Q: The target is a Cro/C1-type helix-turn-helix domain from Eubacteriales, with this sequence: MRYRLKEARLKRQLTQQEVATYIGISQRNYCDIERNKSNPSWTVAQRLENFFGVPASELLAEGEEEPV

The starting nanobody, numbered sequentially rather than by an antibody scheme, is: EVQLVESGGGLVQPGGSLTLSCAASGSISNAEVMAWYRQAPGKKRELVAGIISDGIANYMDSVKGRFTISRDNAKNSVYLQMNSLRAEDTAVYYCTAIPINRRLRSWTRYWGQGTLVTVSS

Backbone model:
């Protein structure tokens, strides 16, 4: 689970369908990216960074809410 | 202040066409995303179509093949060409814009006041 990506979306009260539309990918693809089941292309990563105003490296980081 | 001004709504017969326009004014210089939402009476607002700054467009399933979203980045404007209109397309249509906000930590989505589209015989 890409927790920071999910948190960024929920903080802005957006559905997965809305984010997918806003960054130009399918909802299924976005869902898989958020669940860490697939990696975005460089282009999609850049769109996520531009959309959220958060570095893609932070949004796409794997991990738990509280890393050890 | 940013303002979004929609135009082009009206009354049209089933099967007809309308073009909606939306211009962003104020301090917004270039929007990362522009989109159209609609809200029918008694229903929740739904995303109709969106277009990002490089021209990639997405649509809700019920409007694919009938609606086309486009943008003019120089004018900060977005358009929605609506063809083959149906009674269920009757709604207030709202324009939205999300400006480019790289590393500013603030995220803002602007909304227009809406334009009414009525599809009726």
């Amino acid at each position: 689970m890409r927790y920071r990506l999910k948190e960024a979306r929920l903080k802005r009260q957006l559905t997965q369908q809305e984010v997918a539309t806003y960054i130009g990918i399918s909802q299924r693809n976005y869902c898989d990216i958020e669940r860490n089941k697939s990696n975005p292309s460089w282009t999609v990563a850049q769109r996520l960074e531009n959309f959220f105003g958060v570095p893609a490296s932070e949004l796409l980081a794997e991990g738990e809410e509280e890393p050890v | 202040e940013v303002q979004l001004v929609e135009s082009g709504g009206g009354l049209v017969q089933p099967g007809g066409s309308l073009t909606l326009s939306c211009a962003a004014s104020g301090s917004i210089s270039n929007a990362e995303v522009m989109a159209w939402y609609r809200q029918a009476p008694g229903k929740k607002r739904e995303l109709v179509a969106g277009i990002i700054s490089d021209g990639i467009a997405n649509y809700m399933d019920s409007v694919k093949g009938r609606f086309t979203i486009s943008r003019d980045n120089a004018k900060n404007s977005v358009y929605l060409q609506m063809n083959s209109l149906r009674a269920e397309d009757t709604a207030v249509y709202y324009c939205t814009a999300i400006p480019i906000n790289r590393r500013l930590r603030s995220w803002t989505r602007y909304w227009g006041q809406g334009t009414l589209v009525t599809v009726s015989s």

A: All structures and binding outcomes here come from computational predictions, not from measurements.

Q: What does N101D, in the binder's CDR3, do to the starting design?

A: It is strongly disfavored by the calculation. N101 only grazes the target's N50 and G53, yet with aspartate there the binder cannot be placed reliably. The two side chains are similar in shape, so the new negative charge is a plausible cause, though such faint contacts do not explain so large an effect. The starting design remains the baseline.

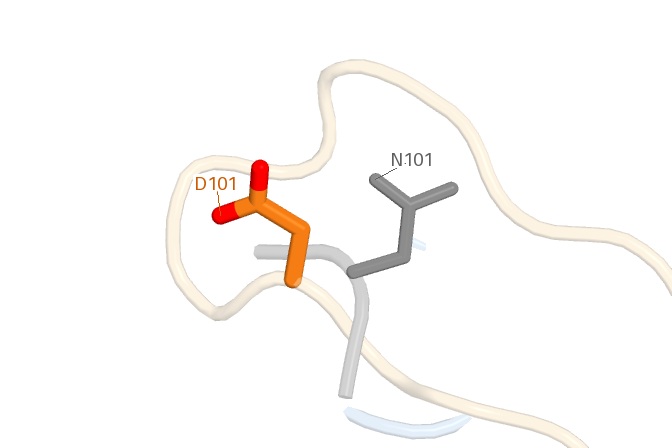
N101D overlaid on the baseline's pose, with the old side chain gray and the new one orange; target residues are blue in close-ups, but none is near enough to appear here. Only one of the repeated predictions is pictured each time, with dashes for its possible hydrogen bonds; the text counts only contacts that most of the models share.

Q: How does A35L, in CDR1, fare?

A: This design is predicted to bind more weakly. Alanine's methyl group sits just within reach of the target's Y22, and with leucine no dependable binding arrangement emerges. There may be too little room beside that ring for a longer side chain. A35 stays.

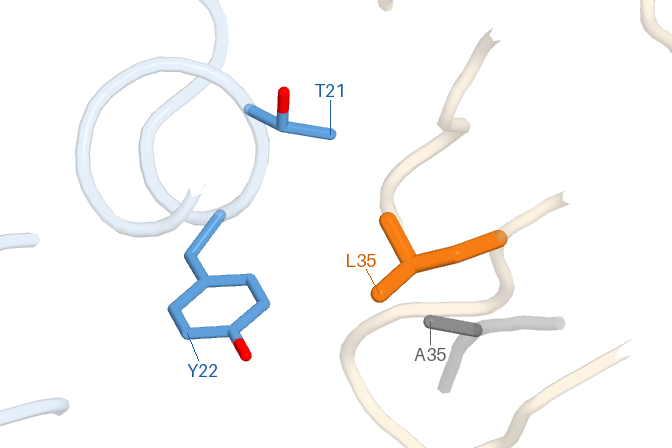
A35L with the target's T21 and Y22.

Q: What about N58F, in CDR2?

A: Much weaker binding is predicted. N58 hydrogen-bonds to the backbone of the target's T21 and rests against T21 and G24. Phenylalanine is bulkier and has no side-chain group to make that bond, which may be why the model cannot settle on a complex. The baseline keeps its asparagine.

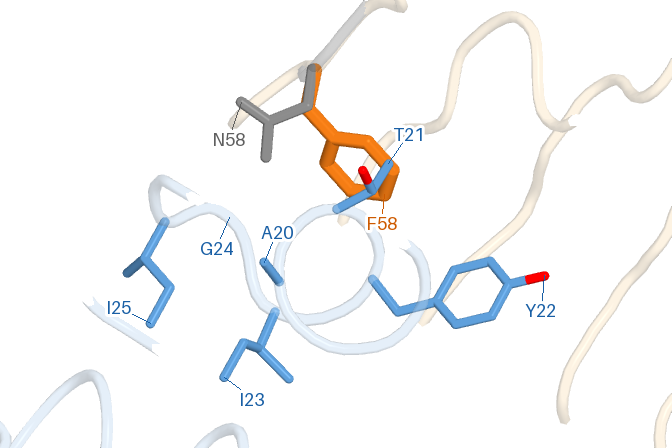
N58F overlaid on the baseline's pose, beside target residues A20 through I25.

Q: And P99Y, in CDR3?

A: The calculation strongly favors it, and it becomes the baseline. Neither proline nor tyrosine holds a consistent contact with the target, but the binder shifts position. Its A35 and L47 now lie against the target's Y22, and its N58 gains a hydrogen bond to the Y22 backbone. In exchange, the binder's I56, N58 and I98 lose their packing against G24, T21 and Y22, respectively. The benefit appears indirect: replacing a rigid proline may let CDR3 take a shape that seats the binder better.

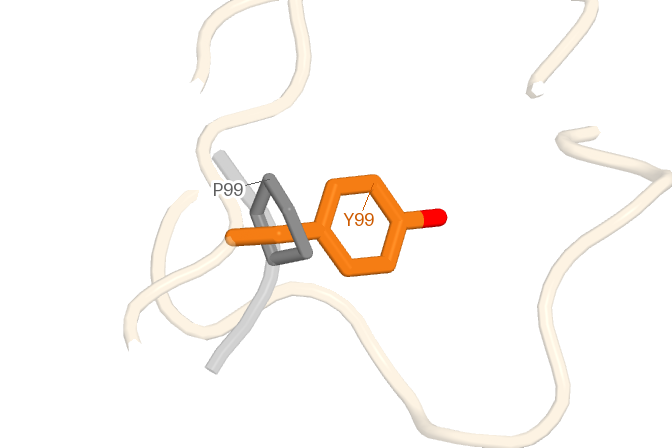
P99Y with the old binder overlaid on the new pose and no target residue close enough to draw.

Q: With Y99 in place, what comes of E32D in CDR1?

A: Tighter binding is predicted, so D32 joins Y99 in the baseline. E32 only brushes the target's N50, and aspartate, with the same charge on a shorter side chain, has no persistent target contact. The contacts do not explain the gain.

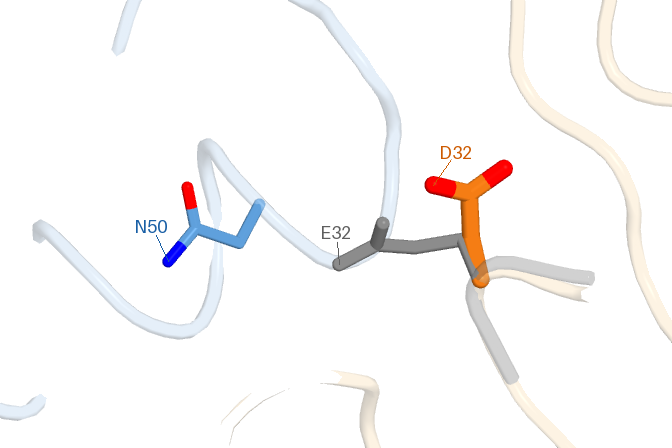
E32D with the target's N50.

Q: How does T96E, in CDR3, compare?

A: It is disfavored by the calculation. T96 makes only glancing contact with the target's Y22, whereas glutamate lies against it and forms a hydrogen bond. However, the binder moves: its A35 and L47 leave Y22, and its V33 leaves the target's F51. New contacts form with the target's Q17 and G24, but neither they nor the added bond seem to repay the lost packing on the aromatic rings. T96 is retained.

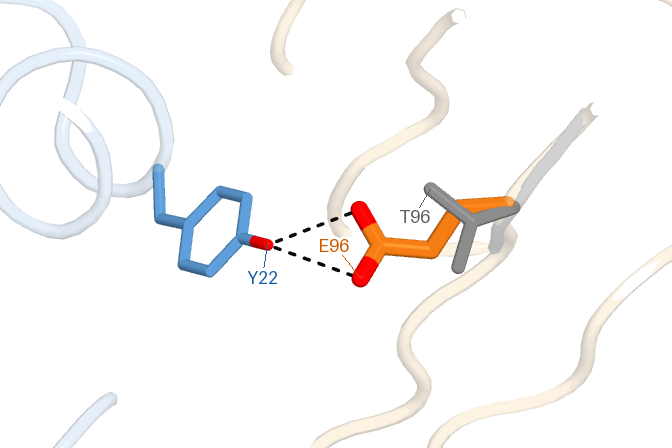
T96E and the target's Y22, with the old binder overlaid on the new pose.

Q: What happens with I100Y, also in CDR3?

A: The design is predicted to bind far more weakly and is set aside. I100 makes a hydrophobic contact with the target's F51, while the tyrosine variant yields no trustworthy placement. A compact aliphatic side chain probably fits this spot better than a long ring with a polar tip.

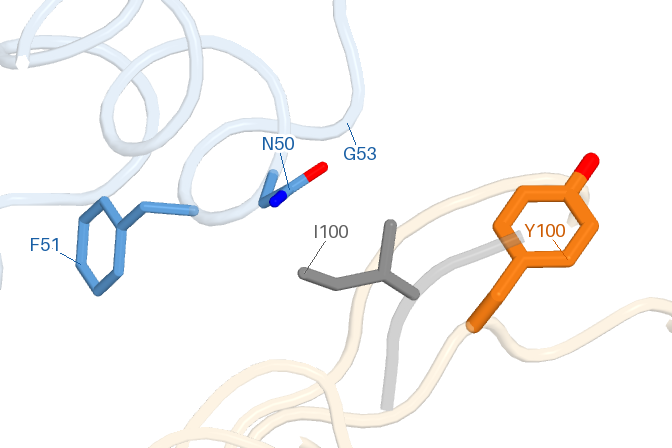
I100Y overlaid on the baseline's pose, with the target's N50, F51 and G53.

Q: And R103A, further along that loop?

A: Predicted binding is essentially unchanged. Neither arginine nor alanine keeps up a contact with the target, which suggests that this side chain and its charge contribute little to the interface. The baseline stays as it is.

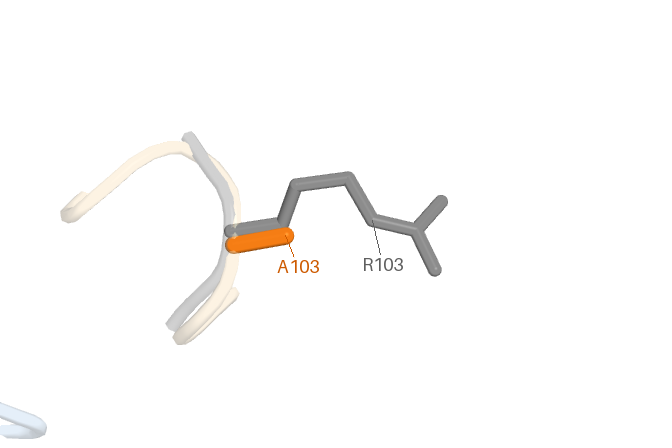
R103A, with no target residue near enough to be shown.

Q: What does W107Y do in CDR3?

A: The calculation disfavors it heavily. W107 nestles against the target's R12, L14, F51 and F52 and hydrogen-bonds to the F51 backbone. Tyrosine keeps only the packing with R12 and F51. The binder also shifts, picking up contacts at the target's Q17 and G24 while its V33 comes off F51 and its A35 and L47 come off Y22. A single ring apparently cannot replace the broad indole and its well-placed NH, so tryptophan stays.

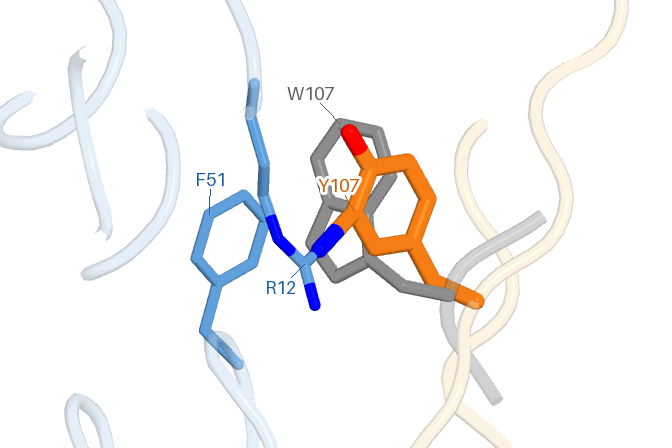
W107Y and the target's R12 and F51, with the old binder overlaid on the new pose.

Q: Back at position 96, how does T96Y turn out?

A: It is expected to bind much more weakly than the baseline. Tyrosine meets the target's Y22 more fully than threonine does, and the repositioned binder gains other contacts, including a hydrogen bond from its N58 to the backbone of the target's I25. But as with glutamate, the binder's V33 loses F51, and its A35 and L47 lose Y22. Two chemically different replacements sharing these losses suggest that size is the problem. T96 is kept.

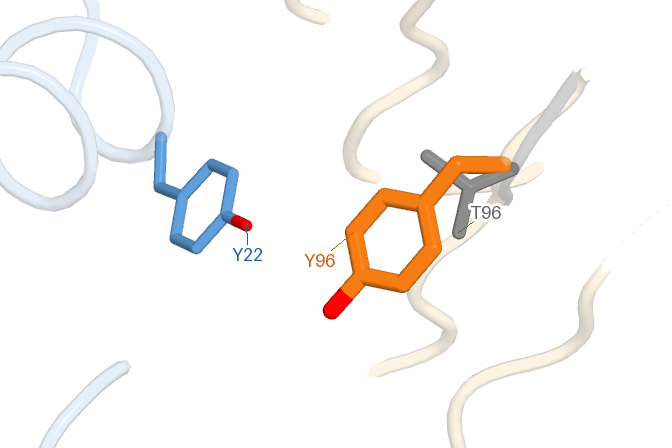
T96Y and the target's Y22, with the old binder overlaid on the new pose.

Q: What is the result for A35E, in CDR1?

A: This mutation is strongly disfavored in the prediction and is not carried forward. In the baseline, A35 sits directly against the target's Y22, and with glutamate the binder's position becomes uncertain. Taken with A35L, this points to a tight space, where glutamate may also pay for burying a charge.

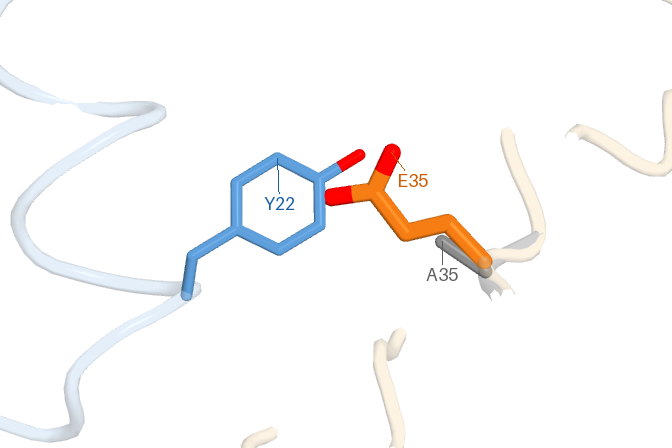
A35E overlaid on the baseline's pose, next to the target's Y22.

Q: How about R102Y, in CDR3?

A: Predicted binding is far weaker. R102 forms a salt bridge with the target's E49 and lies along E49 and G53, whereas tyrosine touches N50 instead. The binder slips much as it does with W107Y, trading some packing at the target's Y22 and F51 for contacts at Q17 and G24. The charge pair likely helps hold the binder in position, and the baseline is unchanged.

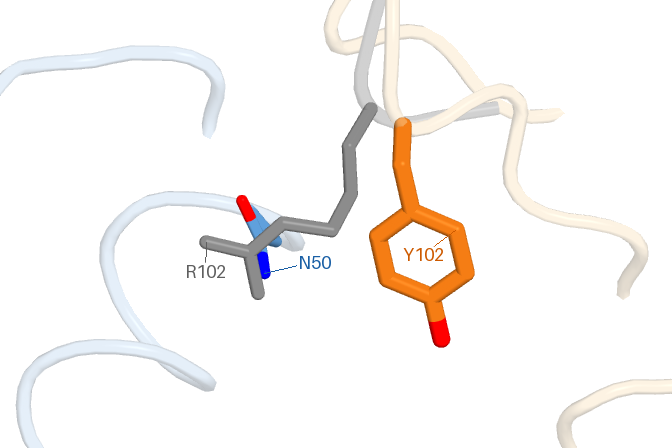
R102Y and the target's N50, with the old binder overlaid on the new pose.

Q: And R102E, at the same position?

A: It too is strongly disfavored by the calculation, and no reliable complex results. Glutamate would put a negative charge where arginine pairs with the target's E49. Since both a neutral and an acidic replacement fare badly, the positive charge probably matters. R102 stays.

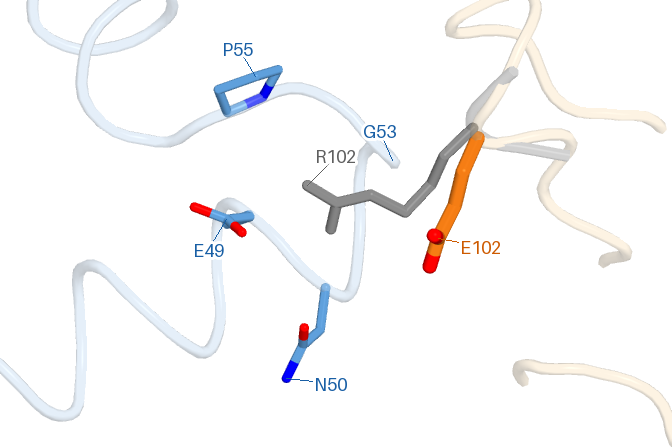
R102E overlaid on the baseline's pose, with the target's E49, N50, G53 and P55.

Q: What does I56T, in CDR2, give?

A: The design is predicted to bind more tightly. I56 rests against the target's R47, and threonine preserves that contact while adding a hydrogen bond to it. Both side chains are beta-branched, but threonine's hydroxyl offers the arginine a polar partner, which plausibly accounts for the gain. The baseline now carries E32D/I56T/P99Y.

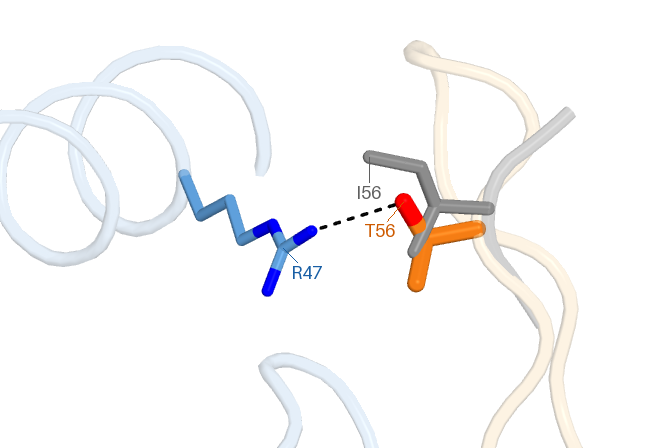
I56T with the target's R47.

Q: On that baseline, what about W107V in CDR3?

A: The calculation disfavors it by a wide margin, and the binder has no well-defined placement. Valine is presumably too small to span the target's R12, L14, F51 and F52, and its side chain cannot donate tryptophan's hydrogen bond to the F51 backbone. With tyrosine also faring poorly, being aromatic or hydrophobic seems insufficient here. W107 remains.

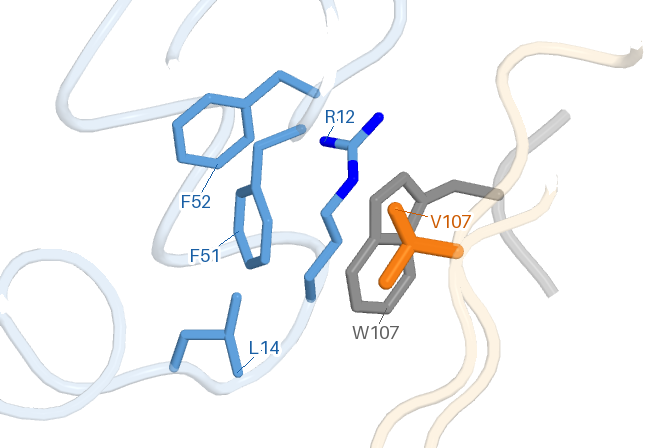
W107V among the target's R12, L14, F51 and F52.

Q: How does T56Y, in CDR2, do?

A: Weaker binding is predicted, so threonine is kept. Tyrosine still touches the target's R47 and hydrogen-bonds to it, but its neighbors lose out. The binder's D54 no longer forms its salt bridge with R47, and its I52 comes away from Y22 and R47. The large ring may disturb a cluster that the smaller threonine and isoleucine fit into.

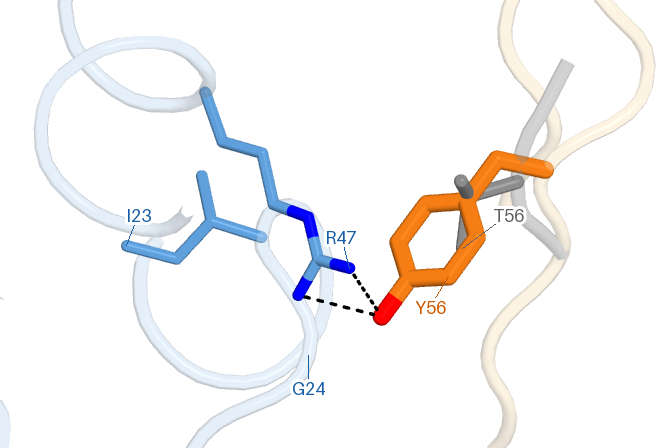
T56Y with the target's I23, G24 and R47.

Q: What follows from R109E, in CDR3?

A: This design is predicted to bind much more weakly. R109 hydrogen-bonds to the target's Y22, which glutamate hardly reaches. The binder shifts and gains contacts with the target's T21, I23 and G24, but its V33 loses F51, and its A35 and L47 lose Y22. Shorter reach, reversed charge or both could be responsible. The baseline retains arginine.

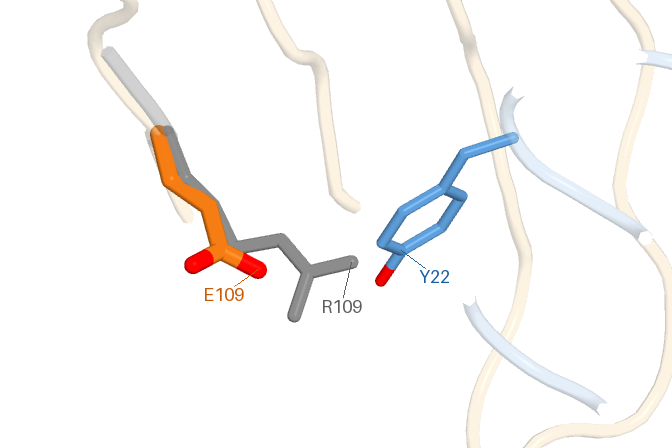
R109E and the target's Y22, with the old binder overlaid on the new pose.

Q: And I52W, in CDR2?

A: The calculation disfavors it. I52 lies against the target's Y22 and R47, while tryptophan reaches N50 and F51 and hydrogen-bonds to the Y22 backbone. The binder's I98 also gains contact with Y22. Against that, its V33 loses F51, and both the D54 salt bridge and the T56 hydrogen bond to R47 disappear. Those losses seem to outweigh the new contacts, and I52 stays.

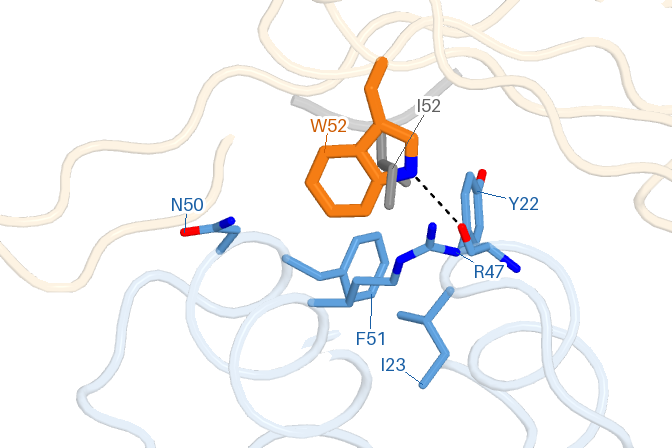
I52W with the target's Y22, I23, R47, N50 and F51.

Q: Which design comes out best overall?

A: The one carrying E32D/I56T/P99Y, which is strongly favored over the start and has a confidently predicted interface. Its sequence is: EVQLVESGGGLVQPGGSLTLSCAASGSISNADVMAWYRQAPGKKRELVAGIISDGTANYMDSVKGRFTISRDNAKNSVYLQMNSLRAEDTAVYYCTAIYINRRLRSWTRYWGQGTLVTVSS

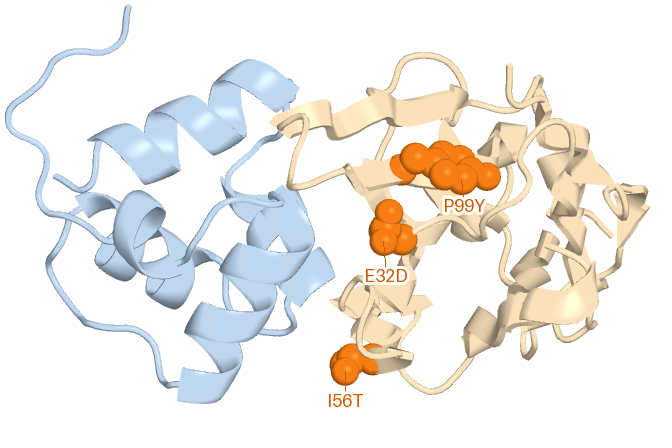
The whole final complex, with the target pale blue, the binder pale orange and the side chains changed by E32D/I56T/P99Y as orange spheres.

Q: What does this target want from a binder?

A: The predictions favor a close fit around the target's Y22 and F51. On the binder, V33 touches both, A35 and L47 lie against Y22, and an aliphatic I100 covers F51. Position 107 calls for tryptophan, which spans the patch formed by the target's R12, L14, F51 and F52 while bonding to its backbone.

Polar partners surround that core. The binder's Y37 hydrogen-bonds to the target's E18 and Y22, its R109 to Y22, and its N58 to the Y22 backbone. The target's R47 is met by an acidic D54 and a small, hydroxyl-bearing T56, and the target's E49 and E58 pair with the binder's R102 and R105. The roles of V33, Y37, L47, D54 and R105 rest on modelled contacts alone, since no mutation tests them. Away from direct contact, the calculation prefers tyrosine to proline at binder position 99 and aspartate to glutamate at 32, and it tolerates alanine at 103.

The predictions argue against larger side chains at binder positions 35 and 96, aromatic rings at 52, 56, 58, 100 and 102, smaller residues at 107, and acids at 101, 102 and 109. They also disfavor gaining a local contact at the expense of the existing packing on Y22 and F51 or the polar network around R47.